The starting design is a 73-residue minibinder that lays two helices against its target, a DUF3168 domain-containing protein from Staphylococcus.

Target sequence: MQSAQFQLFNYIFKQVSALGVPVITMRDYHDDVPYPFVMIQSMTDDEHKATFDSYTGRPSATLHIWGLDDDRGAHDALYMQVHNILSDDIALDGYTLFNAQINTNVSDNDTTEQTLIHTTINVEYDAH

Starting binder: SERERLRESYKRLQEKRERKRAKAKELRKEIKEEEEEEEKEEIEEEIRRLRQKIAVLEPIMEILLEEMQRREQ

Predicted structure:
């Protein structure tokens, strides 16, 4: 039985990948990843397993979306699709996640000719 | 350990960033010496791509650093 945190990571990875954009972790970033892409902020299973041995917390995830401002509408549409995925109740193996609490932050980086859009999404769930 | 893996990832991205910064600086010198407009446009496009990659690397490196600090506690 995999932990709720690990199962949540795999669920998000699978569901967001089905949207047809690149999905990576912090360790997998490379120069050839095209915009827009989603990064799932991941943590080692070993340390999270130790923290989760007496599981009483709320499973959580942090996602990052990067895109260019040449198609801000496409960035917003991708965000909404990701938000919809995160908002649903999630049936995992041995857990049900519900009551998603989502916080979003959008920032623009205009240090280049083309503004880079960075959206950060934090989600926490209740679990039973 | 995961902290060591995060540090290795941070170092890898830091090296990528420094190589891109060095390349962009080299290309800016090349533009000053280039007289042909088509070549200048190609060099400017490459600098733009390098700047975009740096702009993504920096927040990712910040995220890695924050995660390493969280795990120290």
């Amino acid at each position: 039985m995999q932990s709720a945190q690990f199962q949540l990571f795999n669920y998000i990875f699978k569901q967001v990948s089905a949207l047809g954009v690149p999905v990576i972790t912090m360790r997998d970033y490379h120069d050839d990843v095209p915009y827009p892409f989603v990064m799932i902020q991941s943590m080692t299973d070993d340390e999270h397993k130790a923290t989760f041995d007496s599981y009483t917390g709320r499973p959580s995830a942090t996602l990052h979306i990067w895109g260019l401002d040449d198609d801000r509408g496409a960035h917003d549409a991708l965000y909404m699709q990701v938000h919809n995925i995160l908002s649903d109740d999630i049936a995992l193996d041995g857990y049900t996640l519900f009551n998603a609490q989502i916080n979003t932050n959008v920032s623009d980086n205009d240090t280049t000719e083309q503004t880079l859009i960075h959206t950060t999404i934090n989600v926490e769930y209740d679990a039973h | 350990s995961e902290r060591e893996r995060l540090r290795e990832s941070y170092k890898r991205l830091q090296e990528k960033r420094e190589r891109k910064r060095a390349k962009a600086k080299e290309l800016r010198k090349e533009i000053k010496e280039e007289e042909e407009e088509e070549e200048k446009e190609e060099i400017e496009e490459e600098i733009r791509r390098l700047r975009q990659k740096i702009a993504v690397l920096e927040p990712i490196m910040e995220i890695l650093l924050e995660e390493m600090q969280r795990r120290e506690q």

The second helix supplies most of the packing. Its Val56, Leu57, Ile60, Ile63 and Leu64 cover a largely hydrophobic target surface that includes Met26, Tyr29, Met39 and Trp66. The first helix adds salt bridges, from Glu2 to target Arg27 and from Lys20 to target Asp31. All structures and effects described here are computed, not measured. Each mutant is made from and compared with the parent sequence, meaning the best design so far.

## Mutant 1: L57K/R71Q

With L57K/R71Q, the modelled interaction gets weaker. In the parent, Leu57 rests on target Tyr29, while Arg71 only grazes target Met43 and His48. The mutant cannot be placed reliably. A charge in place of leucine beside the aromatic ring is a plausible cause, but the two effects are not separated.

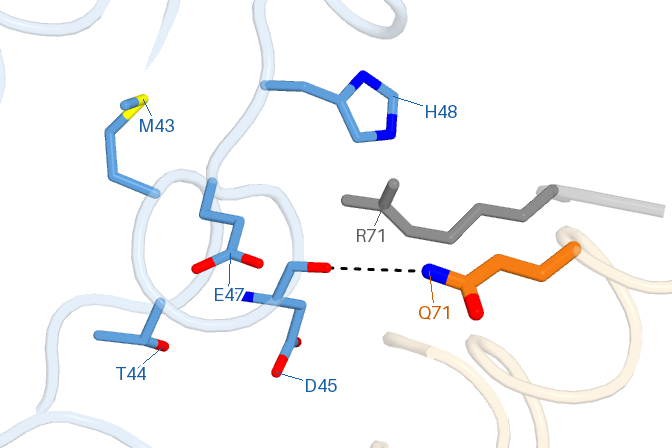
R71Q near target Met43, Glu47 and His48, with the old side chain gray, the new one orange and target residues blue. Only one of the repeated predictions is pictured each time, with dashes for its possible hydrogen bonds; some don't hold up in repeat predictions, and the text doesn't count them.

## Mutant 2: K20R/E67T

K20R/E67T is expected to be a weaker binder. The parent's Lys20 pairs with target Asp31, and its Glu67 lies against target Met43. Arginine keeps the positive charge but alters its geometry, and threonine has less reach than glutamate. Without a dependable model of the complex, either could be responsible.

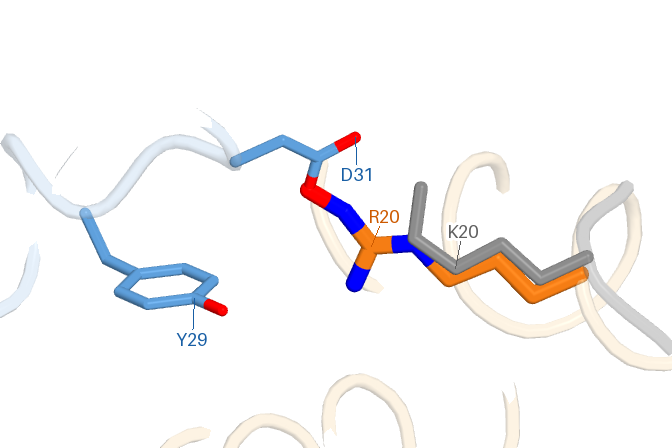
K20R beside target Tyr29 and Asp31.

## Mutant 3: E2P/E67K

E2P/E67K also weakens the modelled interaction. Proline removes the charge that pairs binder Glu2 with target Arg27, while lysine reverses the charge of a side chain lying on target Met43. The binding mode is uncertain, so neither substitution can be singled out.

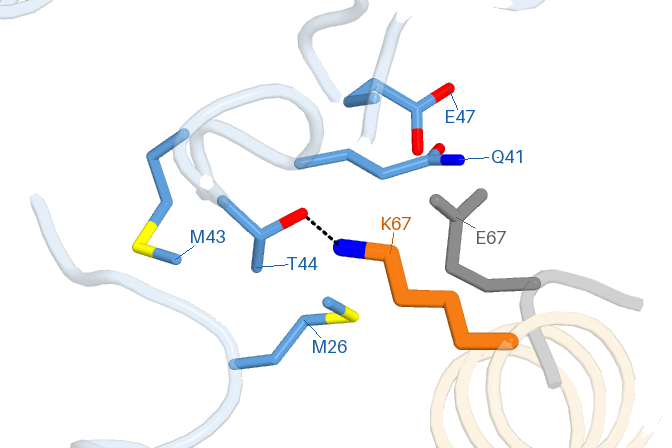
E67K with target Met43, Thr44 and Glu47 nearby.

## Mutant 4: K20W

With K20W, the modelled interaction gets stronger. Lysine's salt bridge to target Asp31 gives way to a hydrogen bond, and the new ring lies against target Tyr29. Tryptophan probably suits this site because it offers both an aromatic face and an NH donor. Binder Lys53 now forms a salt bridge with Asp31, and binder Lys16 hydrogen-bonds to the backbone of Tyr29. K20W enters the parent sequence.

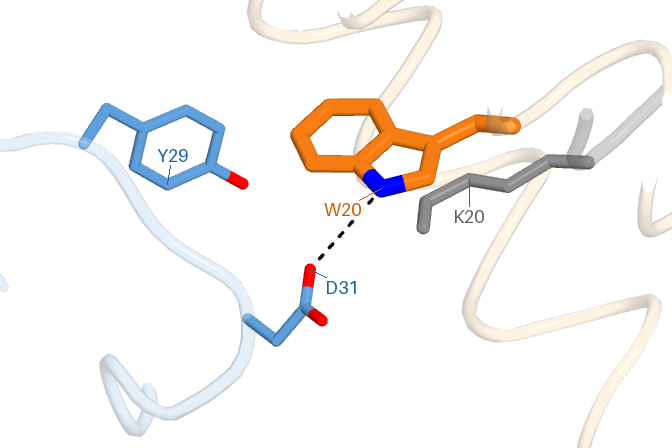
K20W next to target Tyr29 and Asp31.

## Mutant 5: Q52A

Q52A is expected to be a much weaker binder. In this parent, Gln52 makes only glancing contact with target residues including Tyr35, Gln114 and Leu116, and the mutant has no reliable placement. Glutamine's length or polarity may matter, but such light contacts do not explain so large a loss.

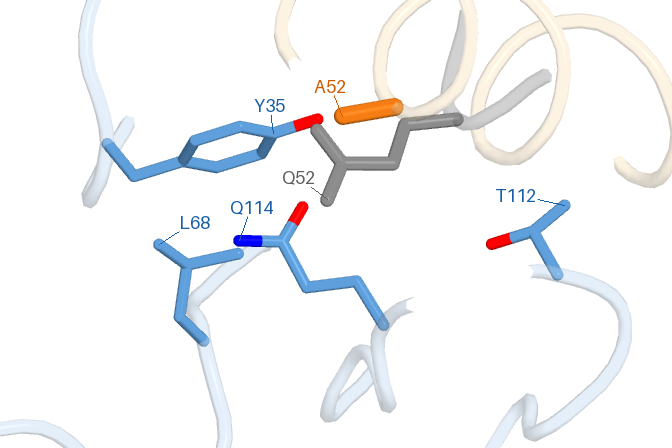
Q52A among target Tyr35, Leu68, Thr112 and Gln114.

## Mutant 6: L6Q/R51G

L6Q/R51G leaves the modelled interaction about the same. Binder Leu6 loses its packing against target Met43, and position 51 stays marginal. Elsewhere, binder Arg48 loses a salt bridge to target Glu113, while binder Trp20 gains packing against target Asp31. These changes may be minor or may cancel. The parent is retained.

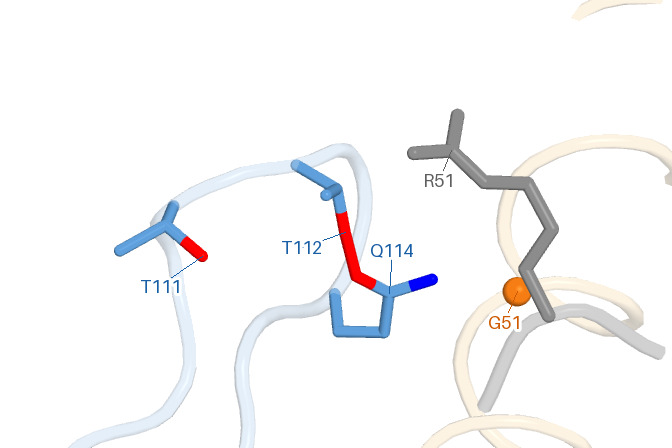
R51G near target Thr111, Thr112 and Gln114.

## Mutant 7: S9H/R49K

S9H/R49K is expected to be a stronger binder. Binder Ser9 has no lasting contact, whereas the larger histidine reaches target Met26 and Arg27. Position 49 stays off the interface with either side chain. The added packing makes His9 the likelier contributor, although it is not tested alone. Both substitutions are carried forward.

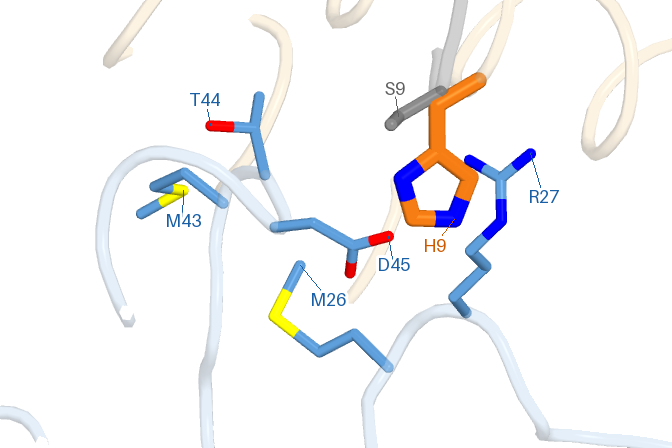
S9H with target Met26, Arg27 and Met43.

## Mutant 8: I63V

The modelled interaction gets much weaker with I63V. Both side chains contact target Met26, Gln41 and Met43, so no lost partner explains the result. Valine is one carbon smaller and may fill the space less snugly in this parent. Ile63 stays.

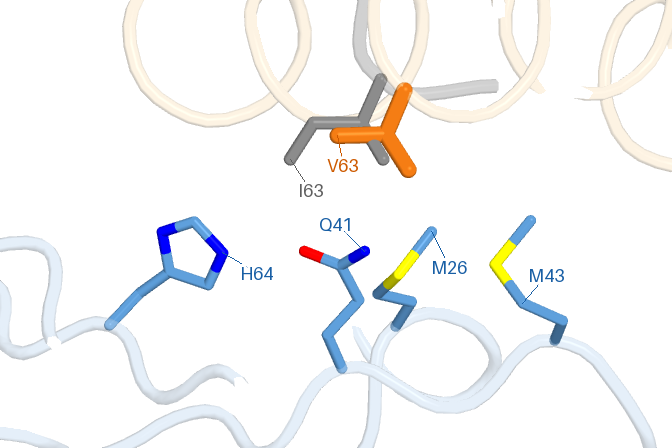
I63V among target Met26, Gln41, Met43 and His64.

## Mutant 9: P59V

P59V strengthens the modelled interaction. Valine sits against target Trp66 and His118, just as proline does, while binder Gln52 shifts its packing from target Thr112 to Leu116. Proline lacks the backbone NH needed for a helical hydrogen bond, so valine may give a more regular helix, or simply fit the rings better. The parent sequence takes on P59V.

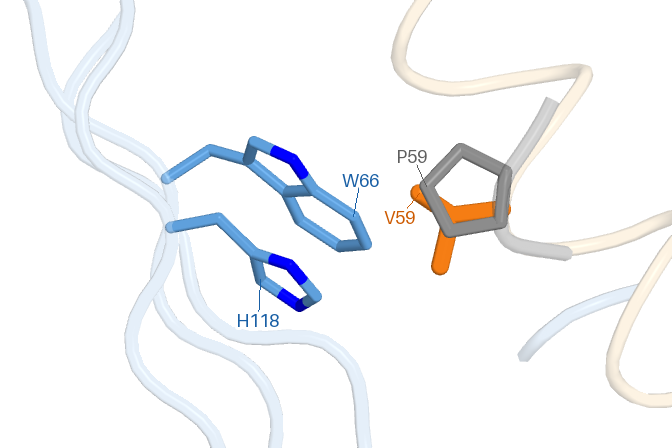
P59V beside target Trp66 and His118.

## Mutant 10: K25A/R51A

K25A/R51A is expected to bind about as well as the parent, and is not adopted. Binder position 25 makes no persistent contact before or after. Ala51 gives up the salt bridge that Arg51 now forms with target Glu113, suggesting that this pair contributes little.

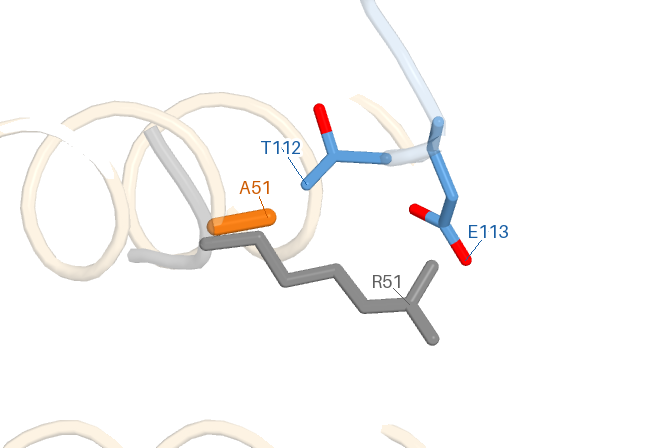
R51A near target Thr112 and Glu113.

## Mutant 11: R51G/E67Q

With R51G/E67Q, the modelled interaction is essentially unchanged. Binder Glu67 lies on target Met43, close to the like charge of target Glu47. Neutral glutamine instead contacts target Thr44 and hydrogen-bonds to the backbone of target Ser42. Any benefit may be offset, since the Arg51 salt bridge and the bond from binder Lys16 to target Tyr29 both disappear. The parent stands.

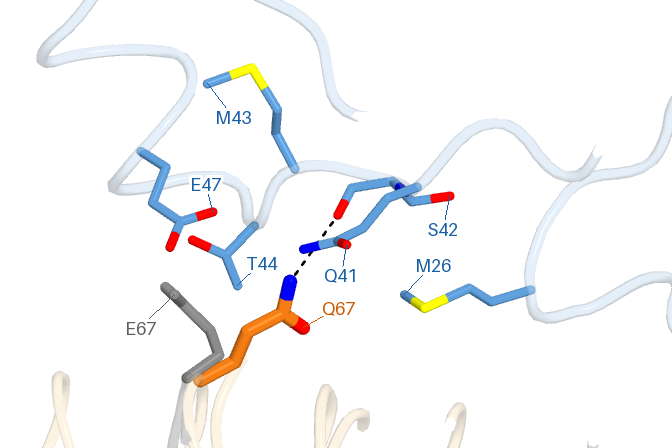
E67Q with target Ser42, Met43, Thr44 and Glu47.

## Mutant 12: R12E/I63V

R12E/I63V is expected to match the parent in binding, and is not kept. Binder Glu12 turns a like-charge approach to target Arg27 into a salt bridge. Binder Val63 keeps target Met26 and Gln41 but loses His64, and binder His9 loses target Met26. The contrast with mutant 8 suggests that the cost of Val63 depends on context, perhaps on the new salt bridge or on Val59.

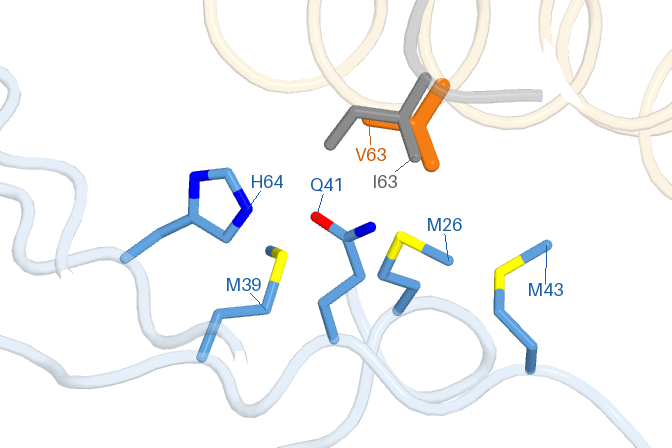
I63V near target Met26, Met39, Gln41 and His64.

## Mutant 13: E46Q

E46Q makes no appreciable difference to the modelled interaction. Neither glutamate nor glutamine at binder position 46 engages the target consistently, which probably explains the indifference to charge. The parent keeps Glu46.

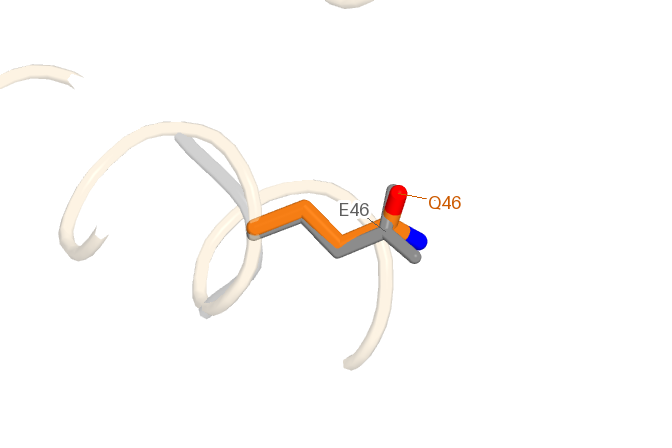
E46Q on the binder, with no target residue close enough to show.

## Mutant 14: R5H/V56Y

R5H/V56Y is expected to be a far weaker binder. The parent's Val56 nestles among target Tyr29, Phe37 and Trp66, and its Arg5 pairs with target Asp46 while lying near target Arg27. Tyrosine may be too bulky for that aromatic hollow, and mostly neutral histidine would sustain a salt bridge poorly. No trustworthy model of the complex emerges to distinguish these explanations.

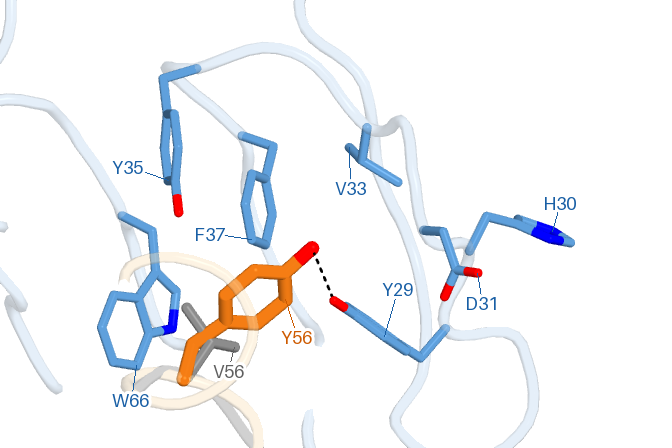
V56Y among target Tyr29, Tyr35, Phe37 and Trp66.

## Mutant 15: Q52R/I63M

Under Q52R/I63M, the modelled interaction gets weaker. Binder Arg52 spreads over target Leu68, Gln114 and Leu116 but lacks glutamine's hydrogen bond to target Thr115. Binder Met63 keeps isoleucine's partners and adds target Met39 and Met43. Wider contact need not mean a better fit: the lost bond, or the cost of ordering two flexible side chains, may outweigh it.

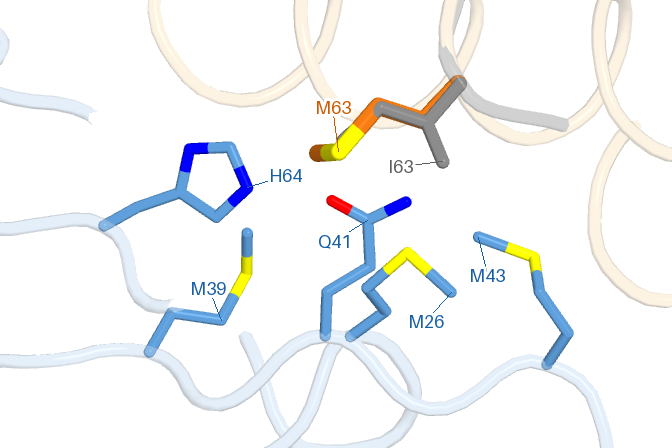
I63M with target Met26, Met39, Gln41, Met43 and His64.

## Mutant 16: R12E

R12E alone leaves the modelled interaction much as it is. Binder Glu12 again replaces a like-charge contact with a salt bridge to target Arg27. The pairing looks attractive, but water may screen these charges enough that their signs matter little. The substitution is not carried forward.

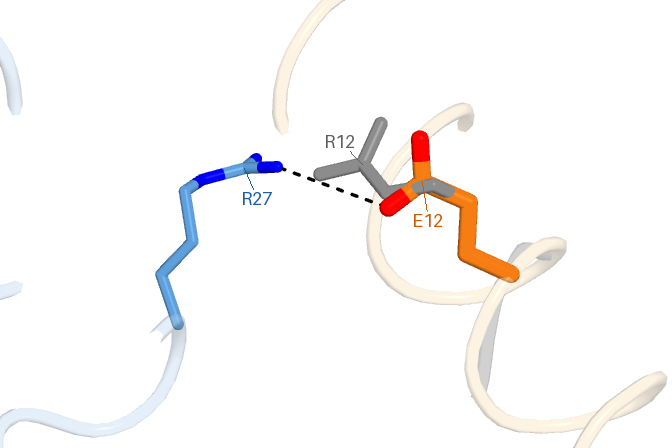
R12E beside target Arg27.

## The resulting design

The best design is mutant 9, which carries S9H/K20W/R49K/P59V and is expected to be a much stronger binder than the starting design.

Final binder: SERERLREHYKRLQEKRERWRAKAKELRKEIKEEEEEEEKEEIEEEIRKLRQKIAVLEVIMEILLEEMQRREQ

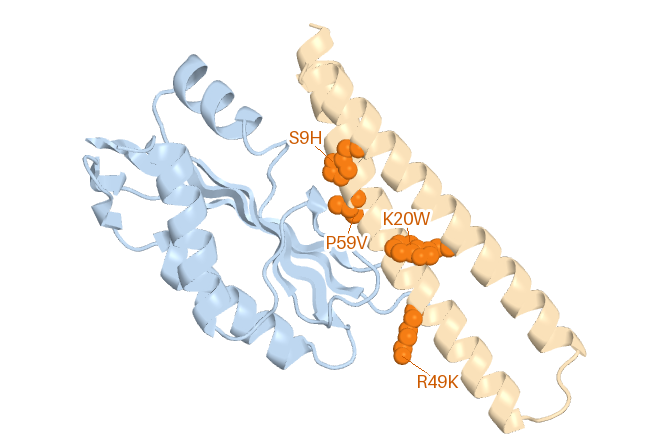
The final complex, with the target pale blue, the binder pale orange and the substituted side chains as orange spheres.

The predictions favor a hydrophobic stripe along the binder's second helix, at positions 56, 57, 59, 60 and 63, facing the target's aromatic rings and methionines. Valine is preferred to proline at 59, isoleucine is the safest choice tried at 63, and glutamine is favored at nearby 52. On the first helix, they favor tryptophan at 20, serving target Tyr29 and Asp31 together, and probably histidine at 9, against target Met26 and Arg27.

The predictions argue against trimming binder position 52 to alanine. Less certainly, because the evidence comes from paired substitutions, they discourage a bulky ring at 56, a charge at 57 and long flexible replacements at 52 and 63. Salt bridges from binder positions 12 and 51 appear to add little, so the modelled preference is chiefly for side chains that fit closely in and around the hydrophobic patch.